An arginine on one helix of ENY2, a transcription and mRNA export factor, was the most distinctive residue of this site, offering an antibody Fv both a long stem to lie against and a charged tip for hydrogen bonds. All structures and changes in binding described here came from computational prediction, and none was measured experimentally.

Target sequence: MDPNWKAKDVQMRAVINQKLIETGEKERLKELLRNRLIECGWRDQLKAHCKDVVRKKGLDQVTVDDLVAELTPKGRELVPDDVKKELLQRIKAFLAQQASV

Starting Fv: VH: DVQLQESGPSLVKPSQTLSLTCSVTGDGIKYAPLSWIRKFPGNRLEYMGYVSYSQSAYYNPSLKSRISITRDTSKNQYYLDLNSVTTEDTATYYCANYGLRYWGQGTLVTVSA VL: DIVLTQSPATLSVTPGNSVSLSCRASQSVSYNLHWYQQKSHESPRLLIKYANMLDSGIPSRFRGRGRGTRFRLSINSVETEDFGMYFCQQSRSLPFTFGGGTKLEIK

A model of the two together, with the target as the first chain:
């Protein structure tokens, strides 16, 4: 076992992230994710939860920080596994193309 | 395995309402917003708007208040209503998912006296 | 509305030769530019999404490139089934808009 695996893992992630940025692939993946979340109803479900939080707290009492605190964990929960898998597959394909150079 | 199919009249008189139905089958776009697009003579494409699964809608401002896009939650059917049509509304009408990857076959609607 | 201007309006090509189609946006669409093929009496078929991603089942002779306001679609070694209309479409802002199209026809 390499005693510096944590440092090598951090360096490898930084290299991958830099390649994603330099090639524009990160921006493309962000837009792909945004559309996939719209297609799977993620935004509609999150809007419904937001309305429920506002209703329970009352419009006069709810703050932006309250909404962020409620919506962030809910948003993560609502991401479908098949969307996560699609993103991983595209990152793997991107890395395979970069290795062939 | 996603299929979309437009249906409705092929001829509409000026000043009437053009009404079309889109029937959707397949699991891949069940929760996707459903869009309407039209193609005019001369190959110009126009995005008309969408309706979401939760029945929120977006309409192209170019169509102002003439357009309504709705859905029937029990039938996997989506509807386009375009009011007060003129001959300028003669086009092939398509339904498609929000990402515009899956399209129906299109239906030609002619507006003529 | 973001205006997409395609050029040329018509391309005449002998099968086996290569072509390049242009799409210019009136303002930046980042990578949110997609390419469609439409043959007579058919619906549009997605070819390229997000400037350079081939859609599933699309032959590798199709290639997209570009970012921001200038985009190109290349077809290497045109085949007879490639003749028809080609449209670019932006998804950066609503309403989504389409280019006026390029007709690819046999020379």
């Amino acid at each position: 076992m390499d005693p510096n695996w944590k440092a090598k893992d951090v360096q490898m992630r930084a290299v991958i992230n830099q390649k994603l940025i330099e090639t524009g692939e990160k921006e493309r993946l962000k837009e792909l994710l945004r559309n996939r979340l719209i297609e799977c109803g993620w935004r509609d479900q999150l809007k419904a939860h937001c309305k429920d939080v506002v209703r329970k707290k009352g419009l006069d009492q709810v703050t932006v920080d309250d909404l962020v605190a409620e919506l962030t964990p809910k948003g993560r929960e609502l991401v479908p596994d098949d969307v996560k898998k699609e993103l991983l597959q595209r990152i793997k394909a991107f890395l395979a193309q970069q290795a062939s150079v | 395995d996603v299929q979309l199919q437009e249906s409705g009249p092929s001829l509409v008189k000026p000043s009437q309402t053009l009404s079309l139905t889109c029937s959707v089958t397949g699991d891949g776009i069940k929760y996707a917003p459903l869009s309407w697009i039209r193609k005019f003579p001369g190959n110009r494409l126009e995005y008309m708007g969408y309706v979401s699964y939760s029945q929120s809608a977006y309409y192209n401002p170019s169509l102002k208040s003439r357009i309504s896009i709705t859905r029937d939650t029990s039938k996997n059917q989506y509807y386009l209503d375009l009011n007060s049509v003129t001959t300028e509304d003669t086009a092939t009408y398509y339904c498609a998912n929000y990402g515009l990857r899956y399209w129906g076959q299109g239906t030609l609607v002619t507006v003529s006296a | 509305d973001i205006v997409l201007t395609q050029s040329p309006a018509t391309l005449s090509v002998t099968p086996g030769n290569s072509v390049s189609l242009s799409c210019r946006a009136s303002q930046s669409v980042s990578y949110n530019l997609h390419w469609y093929q439409q043959k007579s009496h058919e619906s549009p078929r997605l070819l390229i999404k997000y400037a350079n991603m081939l859609d599933s089942g699309i032959p590798s002779r199709f290639r997209g490139r570009g970012r921001g306001t200038r985009f190109r679609l290349s077809i290497n070694s045109v085949e007879t089934e490639d003749f028809g209309m080609y449209f670019c479409q932006q998804s950066r802002s609503l309403p989504f808009t389409f280019g006026g199209g390029t007709k690819l026809e046999i020379k």

Residues are numbered sequentially along each chain, not by an antibody scheme. At the start, light-chain Tyr31, Tyr50, Asn52 and Met53 surrounded that arginine, the target's Arg28, while the heavy chain met the target's Ile38, Glu39 and Asp44.

## Heavy-chain Ser54→Leu and Tyr98→Pro

The first design combined heavy-chain Ser54→Leu and Tyr98→Pro and was predicted to bind more weakly than the start. In CDR-H2, Ser54 had hydrogen-bonded to the target's Asp44, which leucine's side chain cannot do. In CDR-H3, Tyr98 had rested against the target's Ile38. The complex could not be modelled reliably, and either mutation could have been responsible.

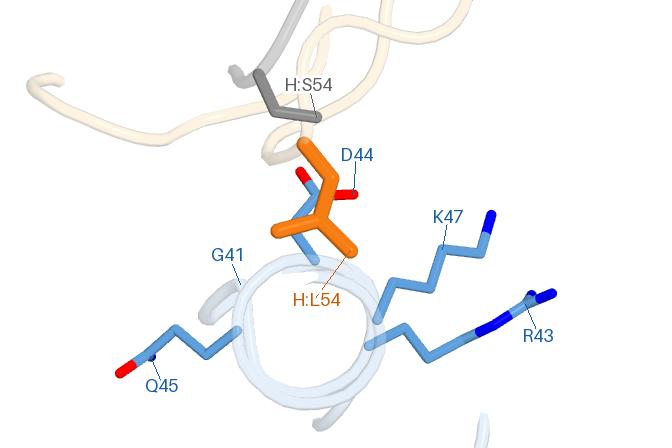
Heavy-chain Ser54→Leu laid onto the earlier pose near the target's Asp44 and Gln45, with the old side chain gray, the new one orange and target residues blue. Throughout, dashed lines are the polar contacts of just the one model drawn; the text goes by what most predictions agree on, which may be fewer bonds.

## Light-chain Tyr31→Trp and Ser91→Asn

Light-chain Tyr31→Trp with Ser91→Asn was expected to enhance affinity greatly, and this became the best design so far. In CDR-L1, Tyr31 had lain against the target's Gly24, Glu27 and Arg28. Tryptophan kept the Gly24 and Arg28 contacts and hydrogen-bonded to the Gly24 backbone, which a glycine leaves accessible. In CDR-L3, Asn91 only grazed the target's Asn35, where serine had made no lasting contact. Light-chain Lys49 also gained a salt bridge to the target's Glu86. Tryptophan seemed the likelier contributor, but the mutations were not separated.

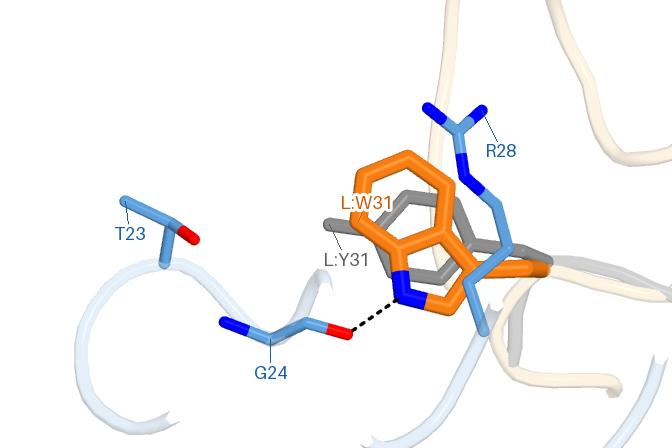
Light-chain Tyr31→Trp, with the old binder laid onto the new pose, beside the target's Thr23, Gly24 and Arg28.

## Heavy-chain Gly99→Arg and light-chain Tyr50→Asn

The calculation strongly disfavored heavy-chain Gly99→Arg together with light-chain Tyr50→Asn. The backbone of Gly99 had hydrogen-bonded to the target's Glu39. Tyr50, in CDR-L2, had spanned the target's Arg28, Glu31 and Leu32 and hydrogen-bonded to Asn35, a reach asparagine probably could not match. No dependable pose emerged to show which mutation mattered.

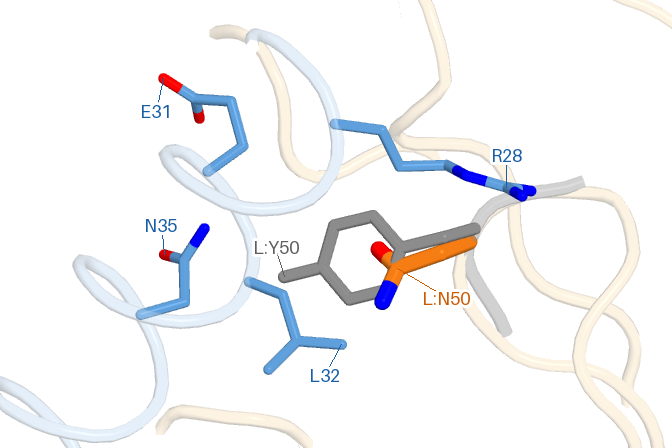
Light-chain Tyr50→Asn laid onto the earlier pose, with the target's Arg28, Glu31, Leu32 and Asn35.

## Light-chain Met53→Gln

Light-chain Met53→Gln was predicted to diminish binding sharply. This CDR-L2 methionine had nestled against the target's Arg28, Leu32 and Arg90. The new pose was uncertain, but since glutamine is similar in length and much more polar, the leucine and the arginine stems probably needed a nonpolar partner.

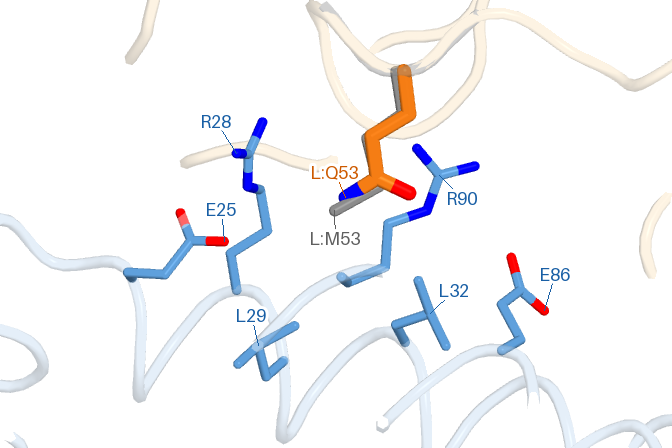
Light-chain Met53→Gln laid onto the earlier pose, among the target's Arg28, Leu32 and Arg90.

## Heavy-chain Ser54→Asn and Gly99→Pro

A design carrying heavy-chain Ser54→Asn and Gly99→Pro was predicted to bind far more weakly. Ser54 by now only brushed the target's Asp44, while Gly99 held its backbone bond to Glu39. Proline lacks an amide hydrogen and restricts a loop, so it may have broken that bond, though the pose was unreliable and neither mutation was isolated.

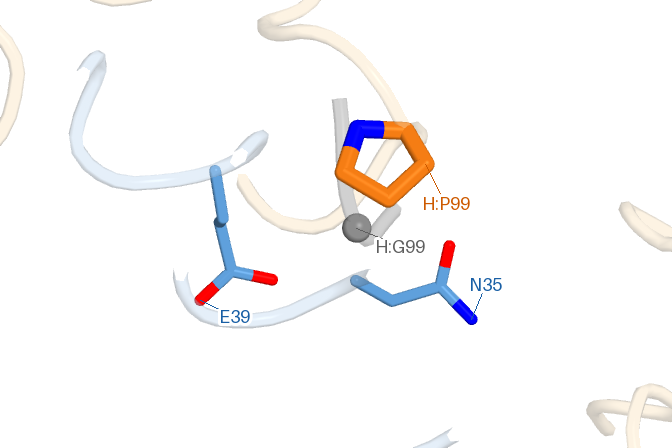
Heavy-chain Gly99→Pro beside the target's Asn35 and Glu39.

## Light-chain Trp31→Gln

Light-chain Trp31→Gln was expected to reduce affinity severely, and the Fv could not be placed with confidence. Glutamine can donate a hydrogen bond, as tryptophan had to the target's Gly24. What it probably lacked was a broad ring to cover Gly24 and Arg28.

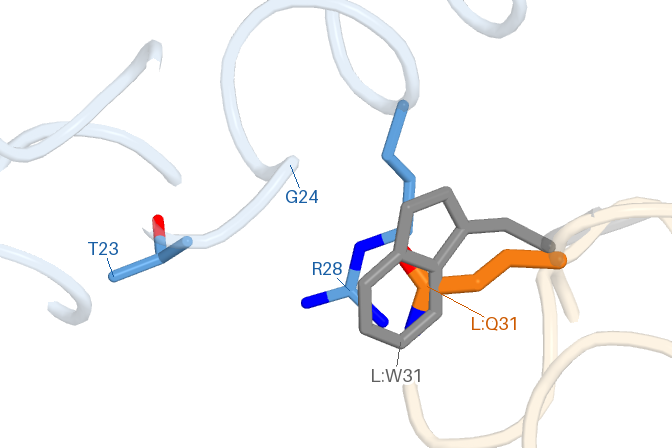
Light-chain Trp31→Gln laid onto the earlier pose, near the target's Gly24 and Arg28.

## Heavy-chain Gly99→Arg

On its own, heavy-chain Gly99→Arg was disfavored by the calculation. Arginine kept the backbone bond to the target's Glu39 and added contact with Glu39 and Arg36, but repulsion from Arg36 may have outweighed this. The setback was smaller than when light-chain Tyr50→Asn accompanied it, suggesting that losing the tyrosine had carried its own cost.

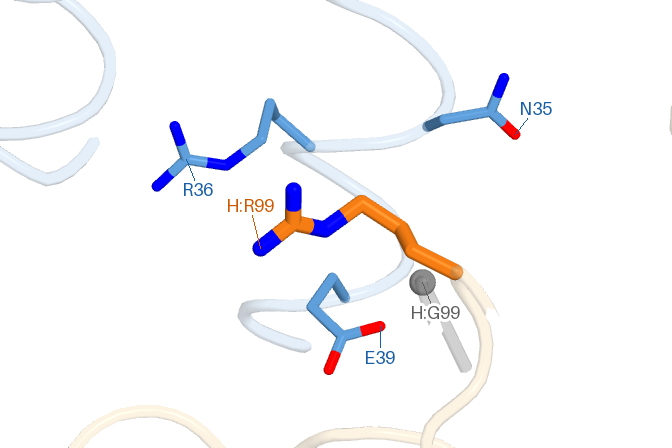
Heavy-chain Gly99→Arg with the target's Asn35, Arg36 and Glu39.

## Light-chain Leu54→Trp

Light-chain Leu54→Trp left predicted binding essentially unchanged and was not kept. Both side chains at this CDR-L2 position only skimmed the target's Arg90, so the extra bulk apparently found nothing to rest on.

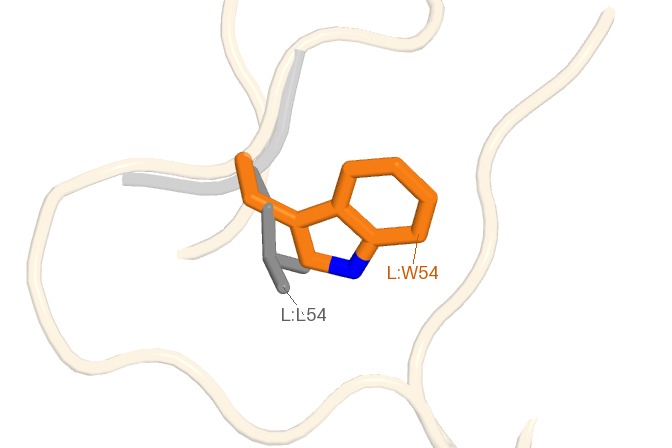
Light-chain Leu54→Trp, with no target residue close enough to be drawn.

## Heavy-chain Ser54→Arg and light-chain Tyr50→Asn

Pairing heavy-chain Ser54→Arg with light-chain Tyr50→Asn was predicted to weaken binding greatly. Arginine might have complemented the target's Asp44, but no trustworthy pose was obtained. Both designs containing Asn50 had now fared badly, which pointed to the lost ring over the target's Arg28, Glu31 and Leu32 without clearing Arg54.

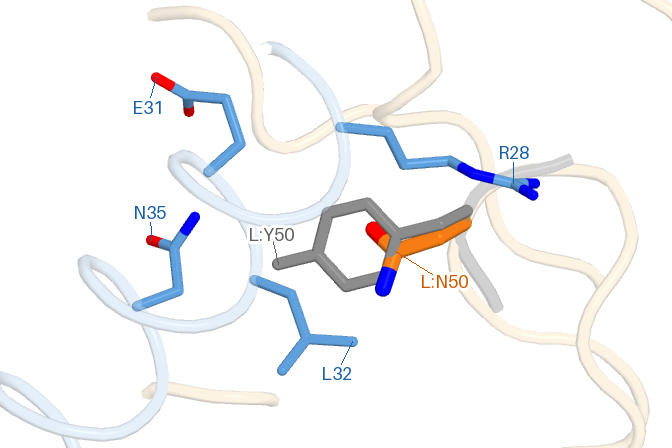
Light-chain Tyr50→Asn laid onto the earlier pose, facing the target's Arg28, Glu31, Leu32 and Asn35.

## Heavy-chain Ala32→Gly

The calculation was roughly indifferent to heavy-chain Ala32→Gly, and alanine stayed. Either residue at this CDR-H1 position made only glancing contact around the target's Glu39, Cys40 and Gly41. Heavy-chain Tyr53 gained a backbone hydrogen bond with the target's Asp44 while heavy-chain Pro33 lost contact with Glu39, perhaps an even trade.

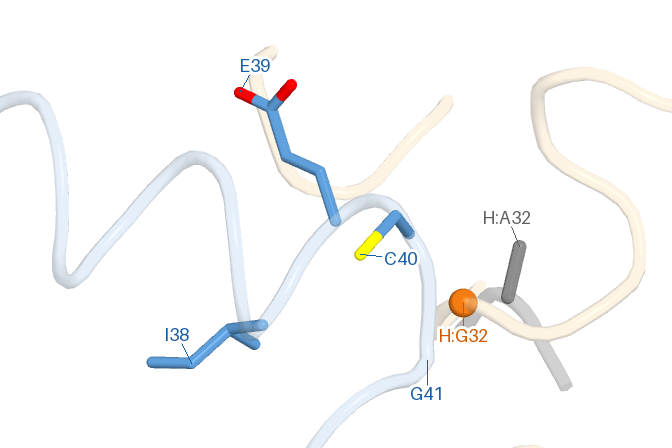
Heavy-chain Ala32→Gly near the target's Ile38, Glu39, Cys40 and Gly41.

## Light-chain Tyr50→Met

Light-chain Tyr50→Met was expected to reduce affinity. Methionine retained the backbone hydrogen bond with the target's Arg28 and still lay against Arg28 and Leu32, but lost the Glu31 contact and the bond to Asn35. Nonpolar bulk seemed to do only part of tyrosine's job.

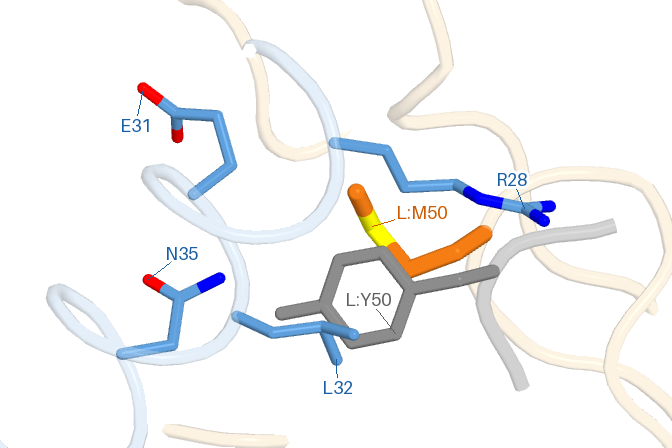
Light-chain Tyr50→Met with the target's Arg28, Glu31, Leu32 and Asn35.

## Heavy-chain Asn97→Tyr and light-chain Lys49→His

Heavy-chain Asn97→Tyr plus light-chain Lys49→His was heavily disfavored by the calculation. Tyr97 gave up asparagine's faint contact with the target's Glu39. In the framework, His49 hydrogen-bonded to the target's Arg36 and Arg90 but lost lysine's salt bridge to Glu86. Heavy-chain contacts also shifted from the target's Ile38 toward Cys40, and light-chain Trp31 lost its bond to Gly24. These losses plausibly outweighed the new bonds, though neither mutation could be singled out.

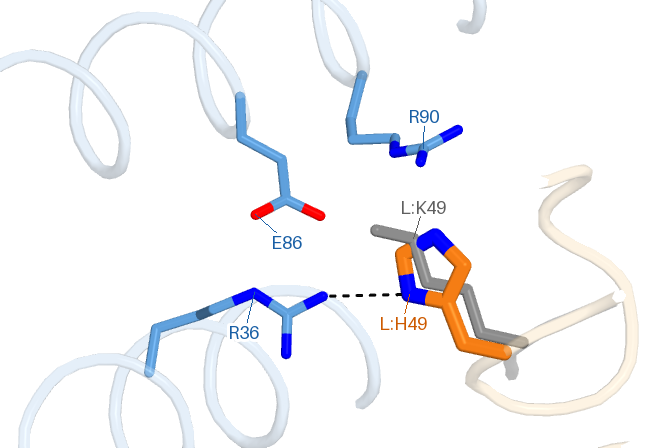
Light-chain Lys49→His among the target's Arg36, Glu86 and Arg90.

## Light-chain Trp31→Phe and Met53→Phe

With light-chain Trp31→Phe and Met53→Phe, the Fv was predicted to bind much more weakly, and its placement was uncertain. Phe31 could not supply tryptophan's hydrogen bond to the target's Gly24, while Phe53 replaced a flexible side chain with a rigid ring near Arg28, Leu32 and Arg90. The pair could not show whether position 53 tolerated a ring.

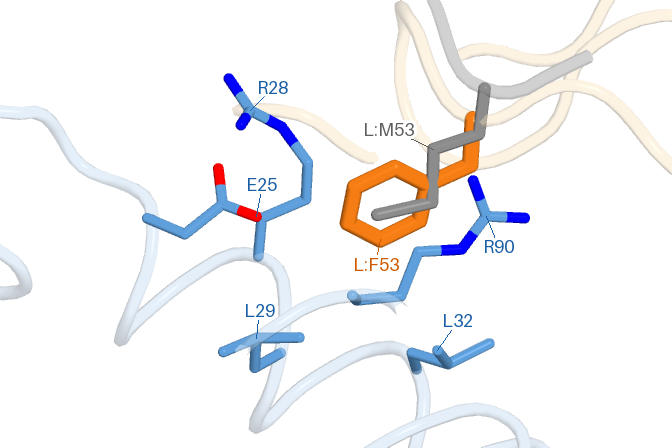
Light-chain Met53→Phe with the target's Glu25, Arg28, Leu32 and Arg90.

## Heavy-chain Tyr98→Val

Heavy-chain Tyr98→Val was predicted to diminish binding substantially. Valine still touched the target's Ile38 and also met Glu39, so its own contacts did not explain the drop. However, heavy-chain Pro33 lost Ile38 and light-chain Trp31 no longer rested on the target's Gly24, hinting that the larger tyrosine had helped seat the whole Fv.

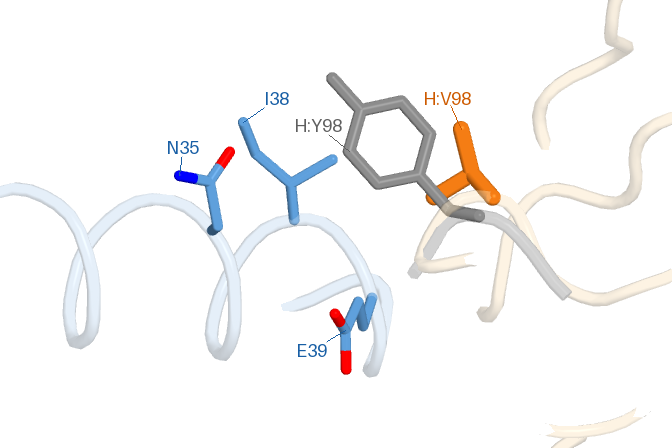
Heavy-chain Tyr98→Val beside the target's Asn35, Ile38 and Glu39.

## Light-chain Met53→Tyr

Light-chain Met53→Tyr was predicted to boost binding and was carried forward in the new best design so far. Tyrosine preserved methionine's contacts with the target's Arg28, Leu32 and Arg90, reached Leu29, and hydrogen-bonded to Glu25 and Arg28. Light-chain Leu54 also gained a backbone bond with Arg90. The ring probably supplied the nonpolar surface glutamine had lacked, while the hydroxyl suited the pocket's charged rim.

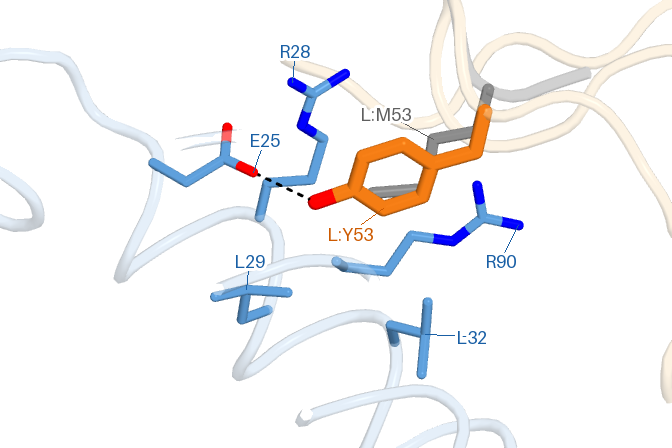
Light-chain Met53→Tyr among the target's Glu25, Arg28, Leu29, Leu32 and Arg90.

## Light-chain Tyr50→Glu

Light-chain Tyr50→Glu was predicted to bind more weakly than the best design so far. Glutamate kept the hydrogen bonds with the target's Arg28 and Asn35 but no longer covered Glu31 or Leu32, and light-chain Asn32 lost its bond to Glu31. Taken with the methionine result, this suggested that the position needed both a broad surface and a polar tip.

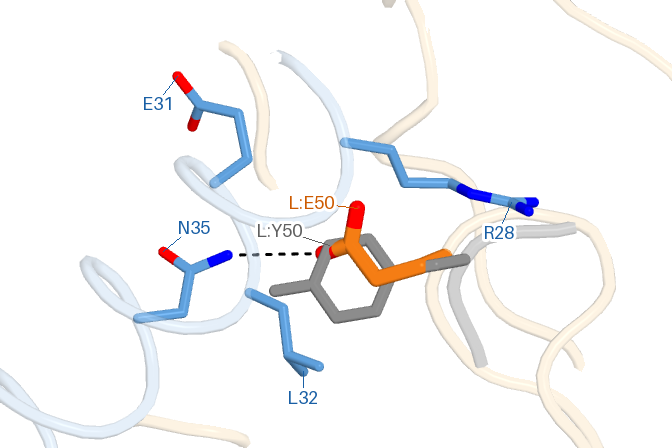
Light-chain Tyr50→Glu with the target's Arg28, Glu31, Leu32 and Asn35.

## Heavy-chain Tyr53→His and Asn97→Asp

Heavy-chain Tyr53→His with Asn97→Asp was expected to reduce affinity. His53 stayed against the target's Asp44 and added a backbone hydrogen bond, but Asp97 put a negative charge near the target's Glu39. Light-chain Tyr53 also lost contact with the target's Leu29. Repulsion was a plausible cause, although the mutations were not tried separately.

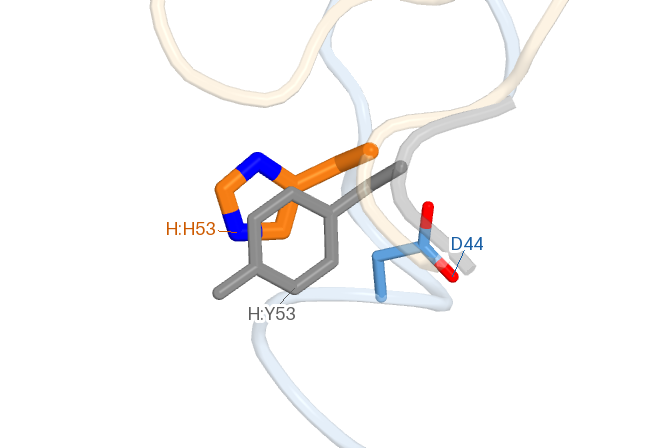
Heavy-chain Tyr53→His beside the target's Asp44.

## What the predictions favored

The best design overall carried light-chain Tyr31→Trp, Met53→Tyr and Ser91→Asn. It was predicted to bind far more tightly than the start, with moderate confidence in the modelled interface.

Final Fv: VH: DVQLQESGPSLVKPSQTLSLTCSVTGDGIKYAPLSWIRKFPGNRLEYMGYVSYSQSAYYNPSLKSRISITRDTSKNQYYLDLNSVTTEDTATYYCANYGLRYWGQGTLVTVSA VL: DIVLTQSPATLSVTPGNSVSLSCRASQSVSWNLHWYQQKSHESPRLLIKYANYLDSGIPSRFRGRGRGTRFRLSINSVETEDFGMYFCQQNRSLPFTFGGGTKLEIK

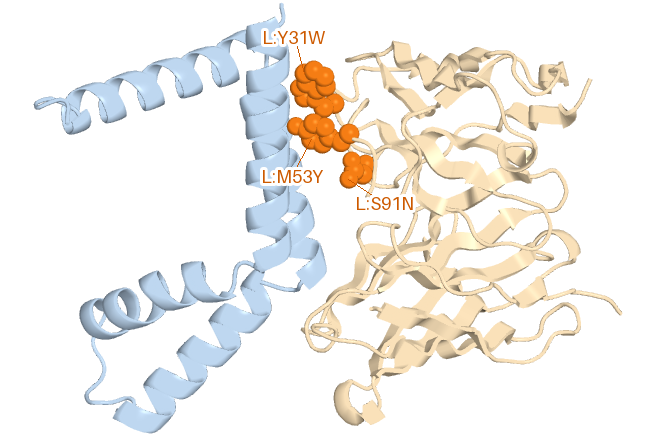
The whole final complex, with the target pale blue, the binder pale orange and side chains differing from the start as orange spheres.

Above all, the predictions favored three light-chain aromatics with hydrogen-bonding groups around the target's Arg28. Trp31 covered Gly24 and bonded to its backbone, Tyr50 spanned Glu31 and Leu32 to reach Asn35, and Tyr53 lay against Leu29 and Leu32 while bonding to Glu25. They also supported keeping heavy-chain Tyr98 against the target's Ile38, a small residue at heavy-chain position 99 and, less certainly, light-chain Lys49 opposite the target's Glu86.

Mutations at light-chain position 54 and heavy-chain position 32 made little computed difference. The predictions argued against replacing the key aromatics with smaller or flexible side chains, placing positive charge beside the target's Arg36 and, more tentatively, placing negative charge beside its Glu39.